The starting design is a 116-residue nanobody set against an auto-transporter adhesin head GIN domain-containing protein.

Target sequence: MKIRIRGNSIRYRLDKADIATLEVQGKVEEETCIGAGALHFCIRARADIQQPAIRLEGTAVHLSIPAEQLQAWTGSNLTGFDAVITNPDGSVLKLLVEKDFKCLTERDEDESQAFDNPLNGHTC

Starting nanobody: EVQLVESGGGLVQPGRSLTLSCAASGFTSSINMVGWYRQAPGKQRELVAAIENGLTFWADSVKGRFTISRDNAKNSIYLQMNSLRPEDTALYYCAAGRSLRDVAYWGQGTQVTVSS

Predicted complex (target, then binder):
Amino acid sequence: MKIRIRGNSIRYRLDKADIATLEVQGKVEEETCIGAGALHFCIRARADIQQPAIRLEGTAVHLSIPAEQLQAWTGSNLTGFDAVITNPDGSVLKLLVEKDFKCLTERDEDESQAFDNPLNGHTC
Amino acid sequence: EVQLVESGGGLVQPGRSLTLSCAASGFTSSINMVGWYRQAPGKQRELVAAIENGLTFWADSVKGRFTISRDNAKNSIYLQMNSLRPEDTALYYCAAGRSLRDVAYWGQGTQVTVSS
Repeated sequence: MKIRIRGNSIRYRLDKADIATLEVQGKVEEETCIGAGALHFCIRARADIQQPAIRLEGTAVHLSIPAEQLQAWTGSNLTGFDAVITNPDGSVLKLLVEKDFKCLTERDEDESQAFDNPLNGHTC
Repeated sequence: EVQLVESGGGLVQPGRSLTLSCAASGFTSSINMVGWYRQAPGKQRELVAAIENGLTFWADSVKGRFTISRDNAKNSIYLQMNSLRPEDTALYYCAAGRSLRDVAYWGQGTQVTVSS
């Protein structure tokens, strides 16, 4: 999956393979190796929550979505969803999650500010 | 009793804006989803945008042009439609239910016609 961070805004773009993984495994992950460590991003379906939640645990960002909502979204013609989360300090985090079906057959030229991810589907 | 009454439809030129309103009453605590659907002649009804439990959803065909909102104080659900196109011509329905998969309540619909 592709991830863009700008200030208090995180955008996730999921291709067909990411959607399939999310449907089968209930989660989709991305890792970027940096020096001796790594950044982790995860979207997970949760059956025990009623509201979206996001947590930073060390270098890992965990986005949790109620399982029924996530399944309804993946099985629909809805392209994306957003959420607004208020942090404990009162600041606002904007989340955007979108389907990106063009990525598997044609590279999107509107990514001119980003390079291709050399770690696509690979471990560090 | 749950009731949904749409208004704000009409005839508009391409590129113009229109706001649909839905007056909602009789909601119970089990109503967690509100949304807008549309049906063009000869086509199946399709979800345009929805709000469910802190998530706002949209269809690709309306991304960046249509915005759903909800005013709980006025018991109203809105669809702001910008940059209207002839293919947006449809009967627009307000809807509500327990979830995106369990939509039980429908309004009568309001016609939007975008004529070039």

CDR2 forms most of the interface. With each chain numbered sequentially, the binder's Thr56 and Trp58 pair backbone to backbone with the target strand running from Thr79 to Asp82, while its Leu55 and Phe57 cover a hydrophobic patch beside that strand. CDR3 rests on a target helix at Gln71 and Ala72. All structures here are predicted, and every effect reflects a model's rating of the interface rather than a measurement.

## Mutant 1: positions 57 and 101

The first mutant is Phe57→Thr + Arg101→Phe. In the parent, meaning the best design so far, Phe57 lies against the target's Trp73, Leu78 and Phe81, and Arg101 hydrogen-bonds to the backbone of target Gln71. The mutant scores far below the parent. The model cannot place it reliably, perhaps because threonine covers too little of the patch, though either mutation could be responsible.

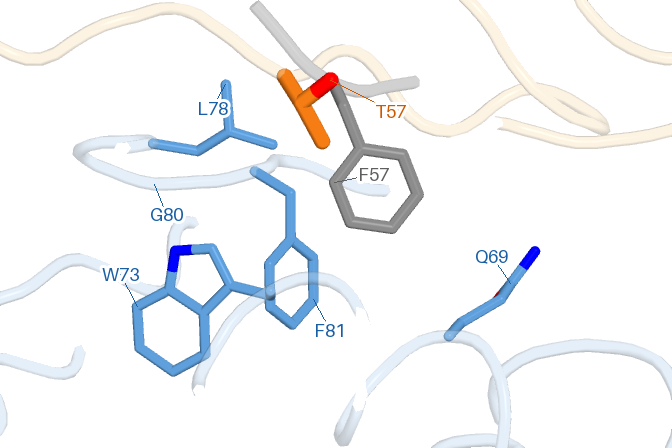
Phe57→Thr near target Trp73, Leu78 and Phe81, with the old side chain gray, the new one orange and target residues blue. Throughout, dashed lines are the polar contacts of just the one model drawn; the text goes by what most predictions agree on, which may be fewer bonds.

## Mutant 2: positions 57 and 58

Phe57→Met + Trp58→Leu replaces both the ring on that patch and its neighbor, which spans target Gly80, Phe81, Asp82, Leu96 and Glu98. Predicted affinity decreases sharply. No dependable complex emerges, suggesting that hydrophobicity alone cannot replace this pair of flat rings.

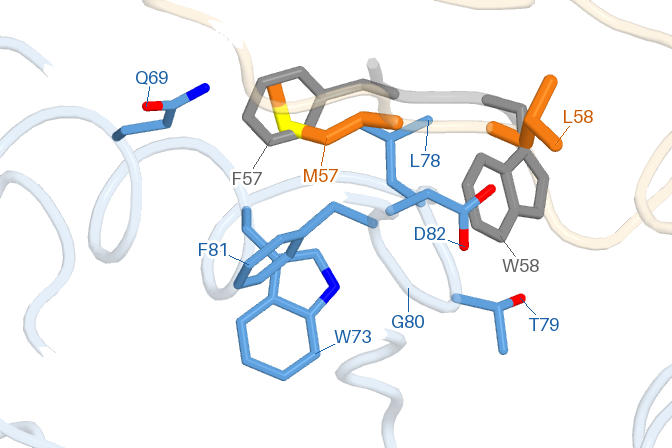
Phe57→Met + Trp58→Leu beside target Trp73 and Leu78 through Asp82.

## Mutant 3: positions 58 and 101

Trp58→Gln + Arg101→Ser puts smaller polar residues where the binder meets the target's strand and helix, respectively. The pair is computed to be strongly unfavorable. The binding mode becomes uncertain, plausibly through loss of tryptophan's broad surface, although the two effects are not separated.

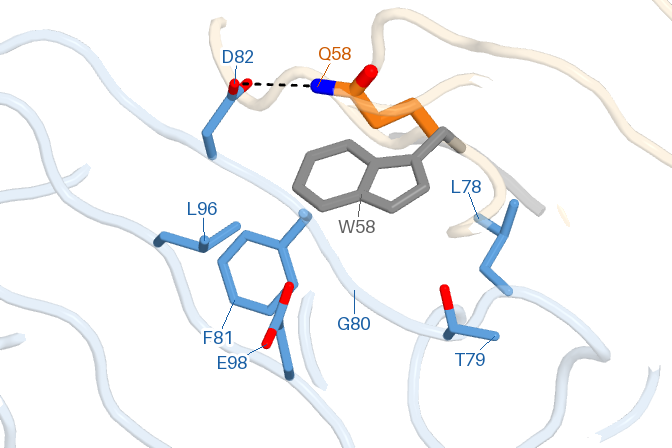
Trp58→Gln near target Gly80, Phe81, Leu96 and Glu98.

## Mutant 4: position 56

Thr56→Arg changes a residue that holds target Asp82 only through a backbone hydrogen bond. Predicted affinity increases, and this mutant becomes the parent. Arginine keeps that bond, lies along Asp82 and forms a salt bridge with it, which apparently outweighs a lost contact between binder Trp58 and target Glu98.

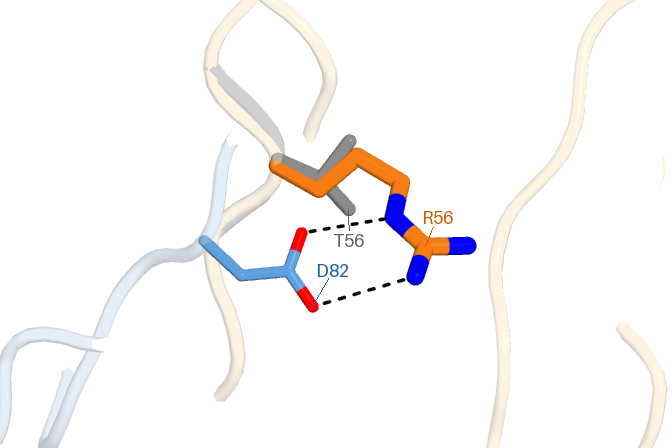
Thr56→Arg beside target Asp82.

## Mutant 5: positions 55 and 101

In Leu55→Met + Arg101→Tyr, the original leucine touches target Pro52, Gln69 and Phe81, and the arginine touches Gln71 and Ala72. By the model, this mutant is less likely to bind. Methionine additionally reaches target Ile65 and tyrosine hydrogen-bonds to the helix backbone, but binder Glu52 loses a hydrogen bond to target Gln69. Which mutation is costly is unclear.

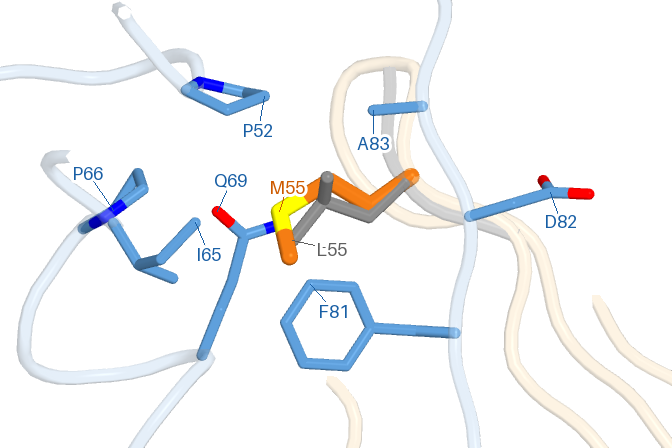
Leu55→Met among target Pro52, Ile65, Gln69 and Phe81.

## Mutant 6: position 58

Trp58→Asn alone replaces the ring lying across the target strand and Leu96. The result scores far below the parent, with no reliable placement. Asparagine could make the same backbone bonds, so the strand pairing probably depends on support from the large side chain.

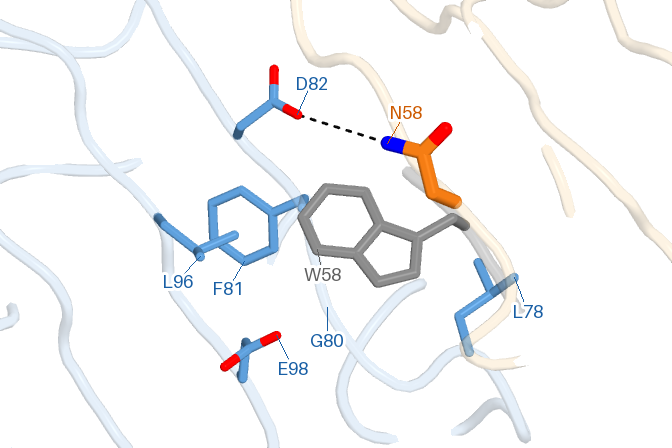
Trp58→Asn near target Gly80, Phe81, Asp82 and Leu96.

## Mutant 7: position 54

Gly54→Ser adds a side chain where the binder only grazes target Gln51, Asp82 and Ala83. Predicted affinity is essentially unchanged, and the parent stays. Serine hydrogen-bonds to Gln51 while binder Glu52 loses a bond to target Gln69, so the two may cancel.

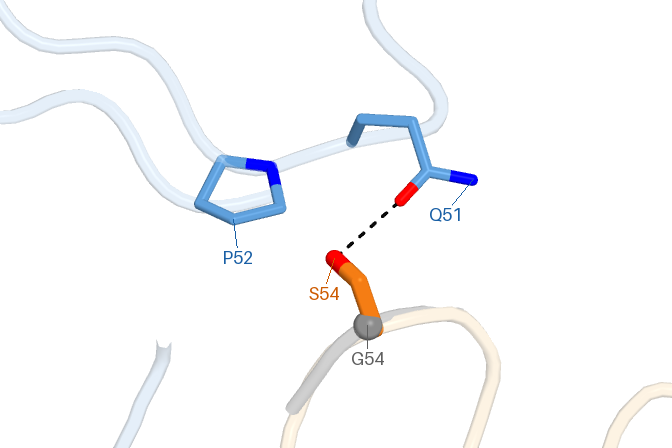
Gly54→Ser beside target Gln51 and Pro52.

## Mutant 8: positions 52 and 55

Glu52→Trp + Leu55→Met alters the glutamate bonded to target Gln69 and the leucine against target Pro52 and Phe81. The combination is computed to be favorable, and both mutations are carried forward. Tryptophan covers target Glu68, Gln69 and Ala72 and keeps the backbone bond, while methionine reaches Ile65. Elsewhere, binder Arg98 gains a salt bridge to target Glu68, and binder Asp60 a hydrogen bond to target Thr79. Fuller coverage of the helix may explain the gain, but the credit belongs to the pair.

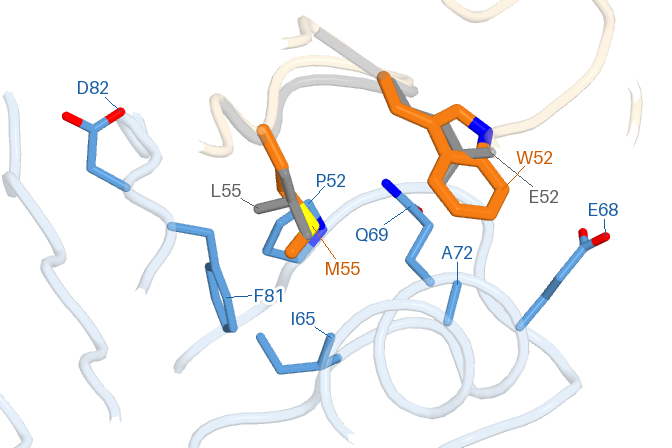
Glu52→Trp + Leu55→Met against target Ile65, Glu68, Gln69, Ala72 and Phe81.

## Mutant 9: position 56

Arg56→Lys exchanges one positive residue for another at the salt bridge with target Asp82. Predicted affinity decreases steeply. Only the backbone bond survives, so charge alone seems insufficient, and arginine's reach and forked tip probably matter.

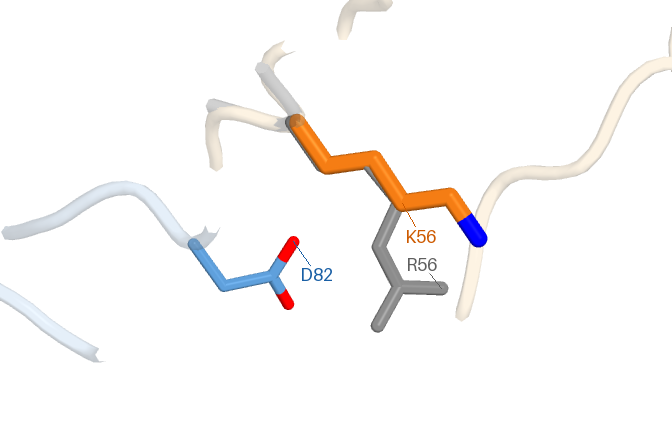
Arg56→Lys beside target Asp82.

## Mutant 10: positions 56 and 58

Arg56→Lys + Trp58→Tyr combines that exchange at target Asp82 with a smaller ring over the strand and Leu96. The model finds this mutant much less likely to bind. The salt bridge is again absent, and tyrosine merely brushes the strand, without the backbone bonds to target Thr79 and Gly80. Lysine alone is already very costly, so tyrosine's share is uncertain.

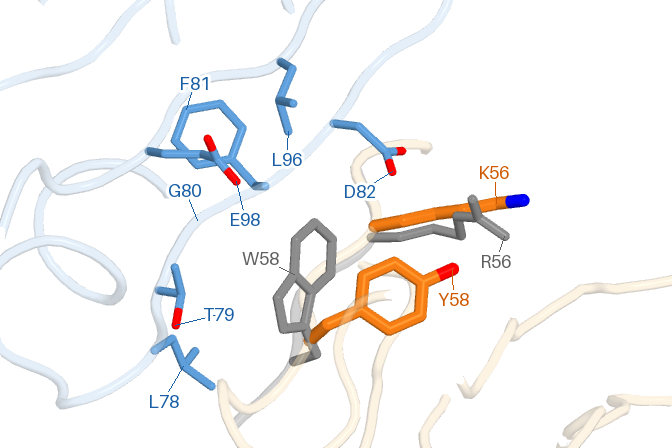
Arg56→Lys + Trp58→Tyr along target Leu78 through Asp82.

## Mutant 11: positions 57 and 99

Phe57→Ile + Ser99→Asn changes the ring on target Trp73, Leu78 and Phe81, along with a serine that scarcely meets target Glu68. It scores far below the parent and has no convincing docked arrangement. Because the serine makes so little contact, losing the ring is the likelier cause.

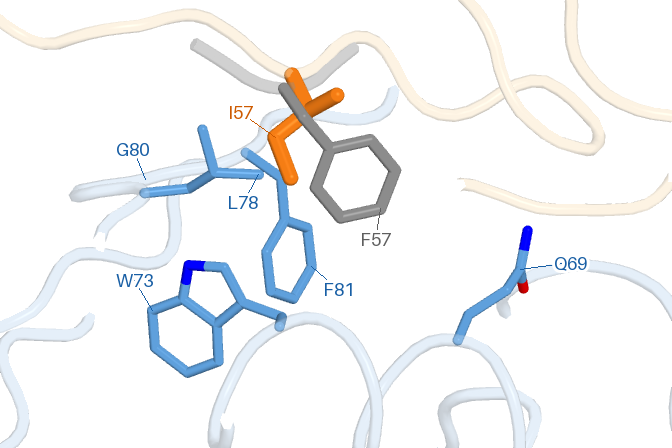
Phe57→Ile near target Trp73, Leu78 and Phe81.

## Mutant 12: positions 56 and 101

Arg56→Thr + Arg101→Asp replaces the partner of target Asp82 and an arginine that now only skims target Gln71 and Ala72. The change is computed to be unfavorable. Threonine retains just the backbone bond, and aspartate hardly reaches Ala72. The missing salt bridge is a plausible explanation, consistent with mutant 4.

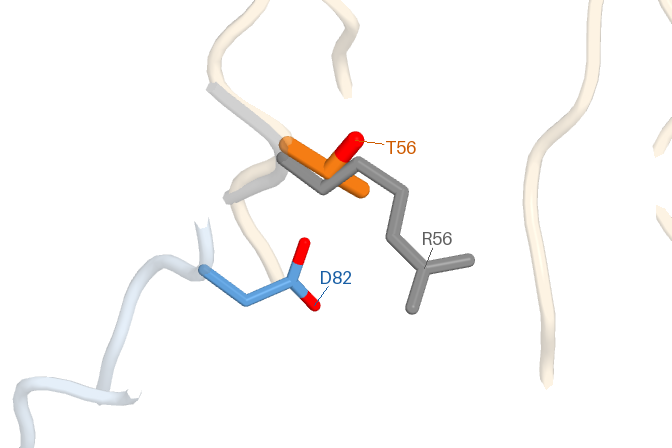
Arg56→Thr beside target Asp82.

## Mutant 13: position 54

Gly54→Ser recurs, now in the parent carrying Trp52 and Met55, where glycine still sits loosely by target Gln51, Asp82 and Ala83. The mutant scores above the parent and replaces it. Serine again hydrogen-bonds to Gln51, perhaps a net gain now that the binder has no Glu52 side-chain bond to lose. A mutation's effect can depend on its neighbors.

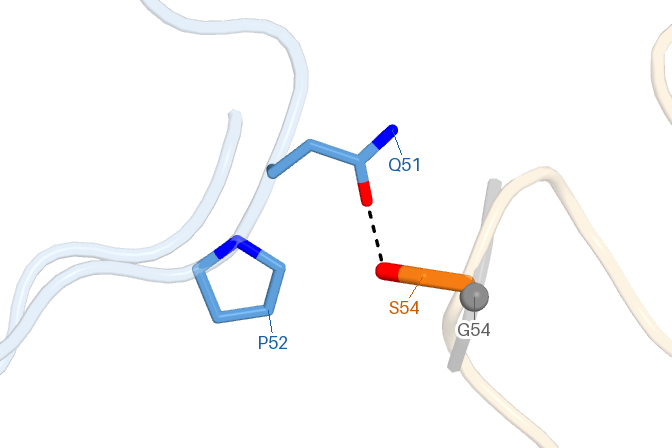
Gly54→Ser next to target Gln51 and Pro52.

## Mutant 14: positions 100 and 101

Leu100→Met + Arg101→Ser changes CDR3, where leucine touches target Ala72 and arginine bonds to the backbone of target Gln71. The mutant scores about level with the parent and is not kept. Methionine shifts to target Leu78 and serine makes no lasting contact, suggesting that Arg101 is dispensable here.

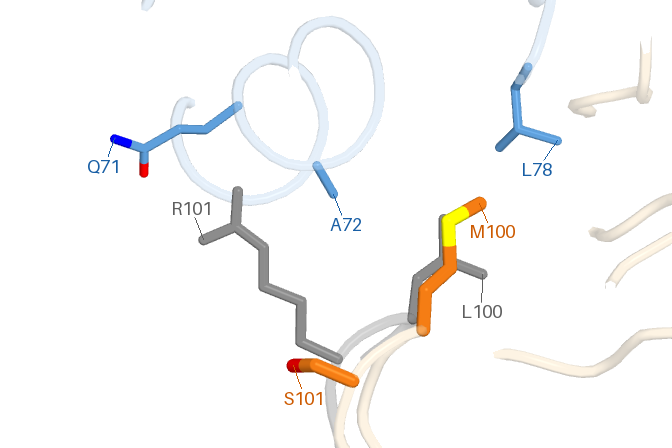
Leu100→Met + Arg101→Ser near target Gln71, Ala72 and Leu78.

## Mutant 15: positions 53 and 56

Asn53→Val + Arg56→Tyr alters a residue lightly touching target Gln50, Gln51 and Gln69, and the arginine paired with target Asp82. A large decrease in predicted affinity follows. Valine remains peripheral, and tyrosine keeps only the backbone bond. Binder Trp58 regains contact with target Glu98, while binder Asp60 loses a bond to target Thr79. The broken salt bridge is again the main suspect.

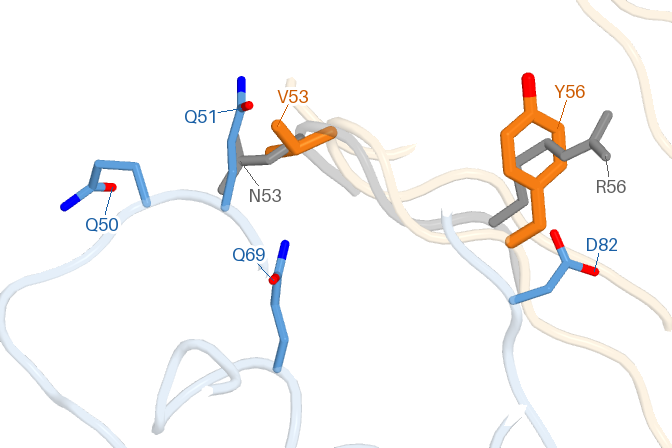
Asn53→Val + Arg56→Tyr with target Gln50, Gln51, Gln69 and Asp82.

## Mutant 16: positions 33 and 34

Met33→Phe + Val34→Thr changes two CDR1 residues that have no persistent contact with the target. By the model, the mutant is more likely to bind, and it becomes the parent. Neither new residue engages the target, and binder Asp60 loses its hydrogen bonds to target Thr79, so the contacts do not explain the gain.

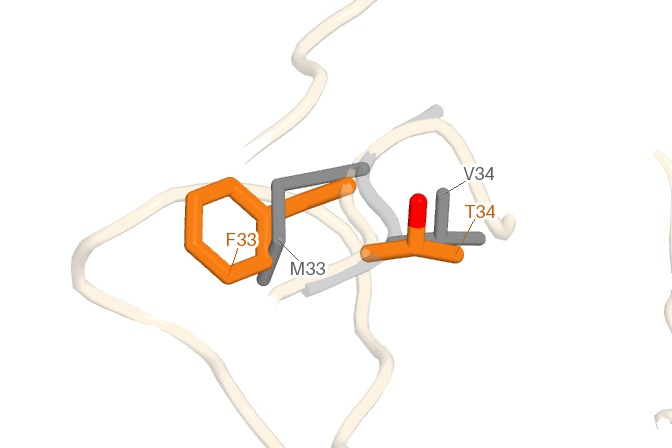
Met33→Phe + Val34→Thr, with no target residue close enough to be drawn.

## What the predictions favor

The best design overall is mutant 16, which carries Met33→Phe + Val34→Thr + Glu52→Trp + Gly54→Ser + Leu55→Met + Thr56→Arg. It scores far above the starting design, and its interface is predicted with confidence.

Final nanobody: EVQLVESGGGLVQPGRSLTLSCAASGFTSSINFTGWYRQAPGKQRELVAAIWNSMRFWADSVKGRFTISRDNAKNSIYLQMNSLRPEDTALYYCAAGRSLRDVAYWGQGTQVTVSS

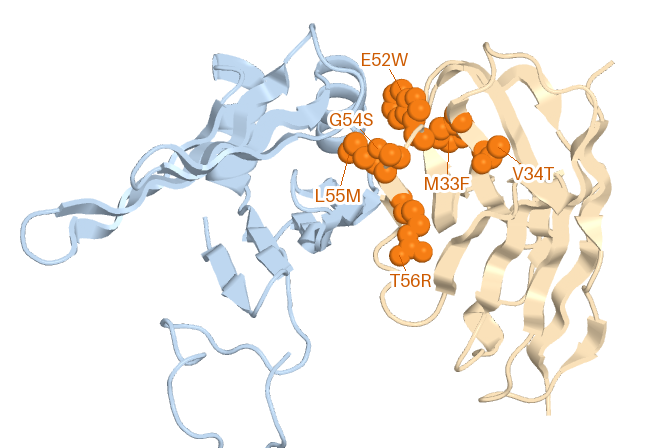
The final complex, with the target pale blue, the binder pale orange and side chains that differ from the start as orange spheres.

The predictions favor a binder whose CDR2 pairs with the target strand from Thr79 to Asp82 and supports that pairing with three side chains: arginine at 56 for target Asp82, phenylalanine at 57 for target Trp73, Leu78 and Phe81, and tryptophan at 58 across the strand toward target Leu96.

Around this core, they favor binder Trp52 and Met55 together, covering the target helix and reaching Ile65, and in that setting a small polar serine at 54. The binder's Phe33 and Thr34 help as a pair for unclear reasons, while positions 100 and 101 tolerate some change.

The changes to avoid are shrinking the rings at 57 and 58 and replacing Arg56, even with lysine. Every mutant containing one of these scores below its parent.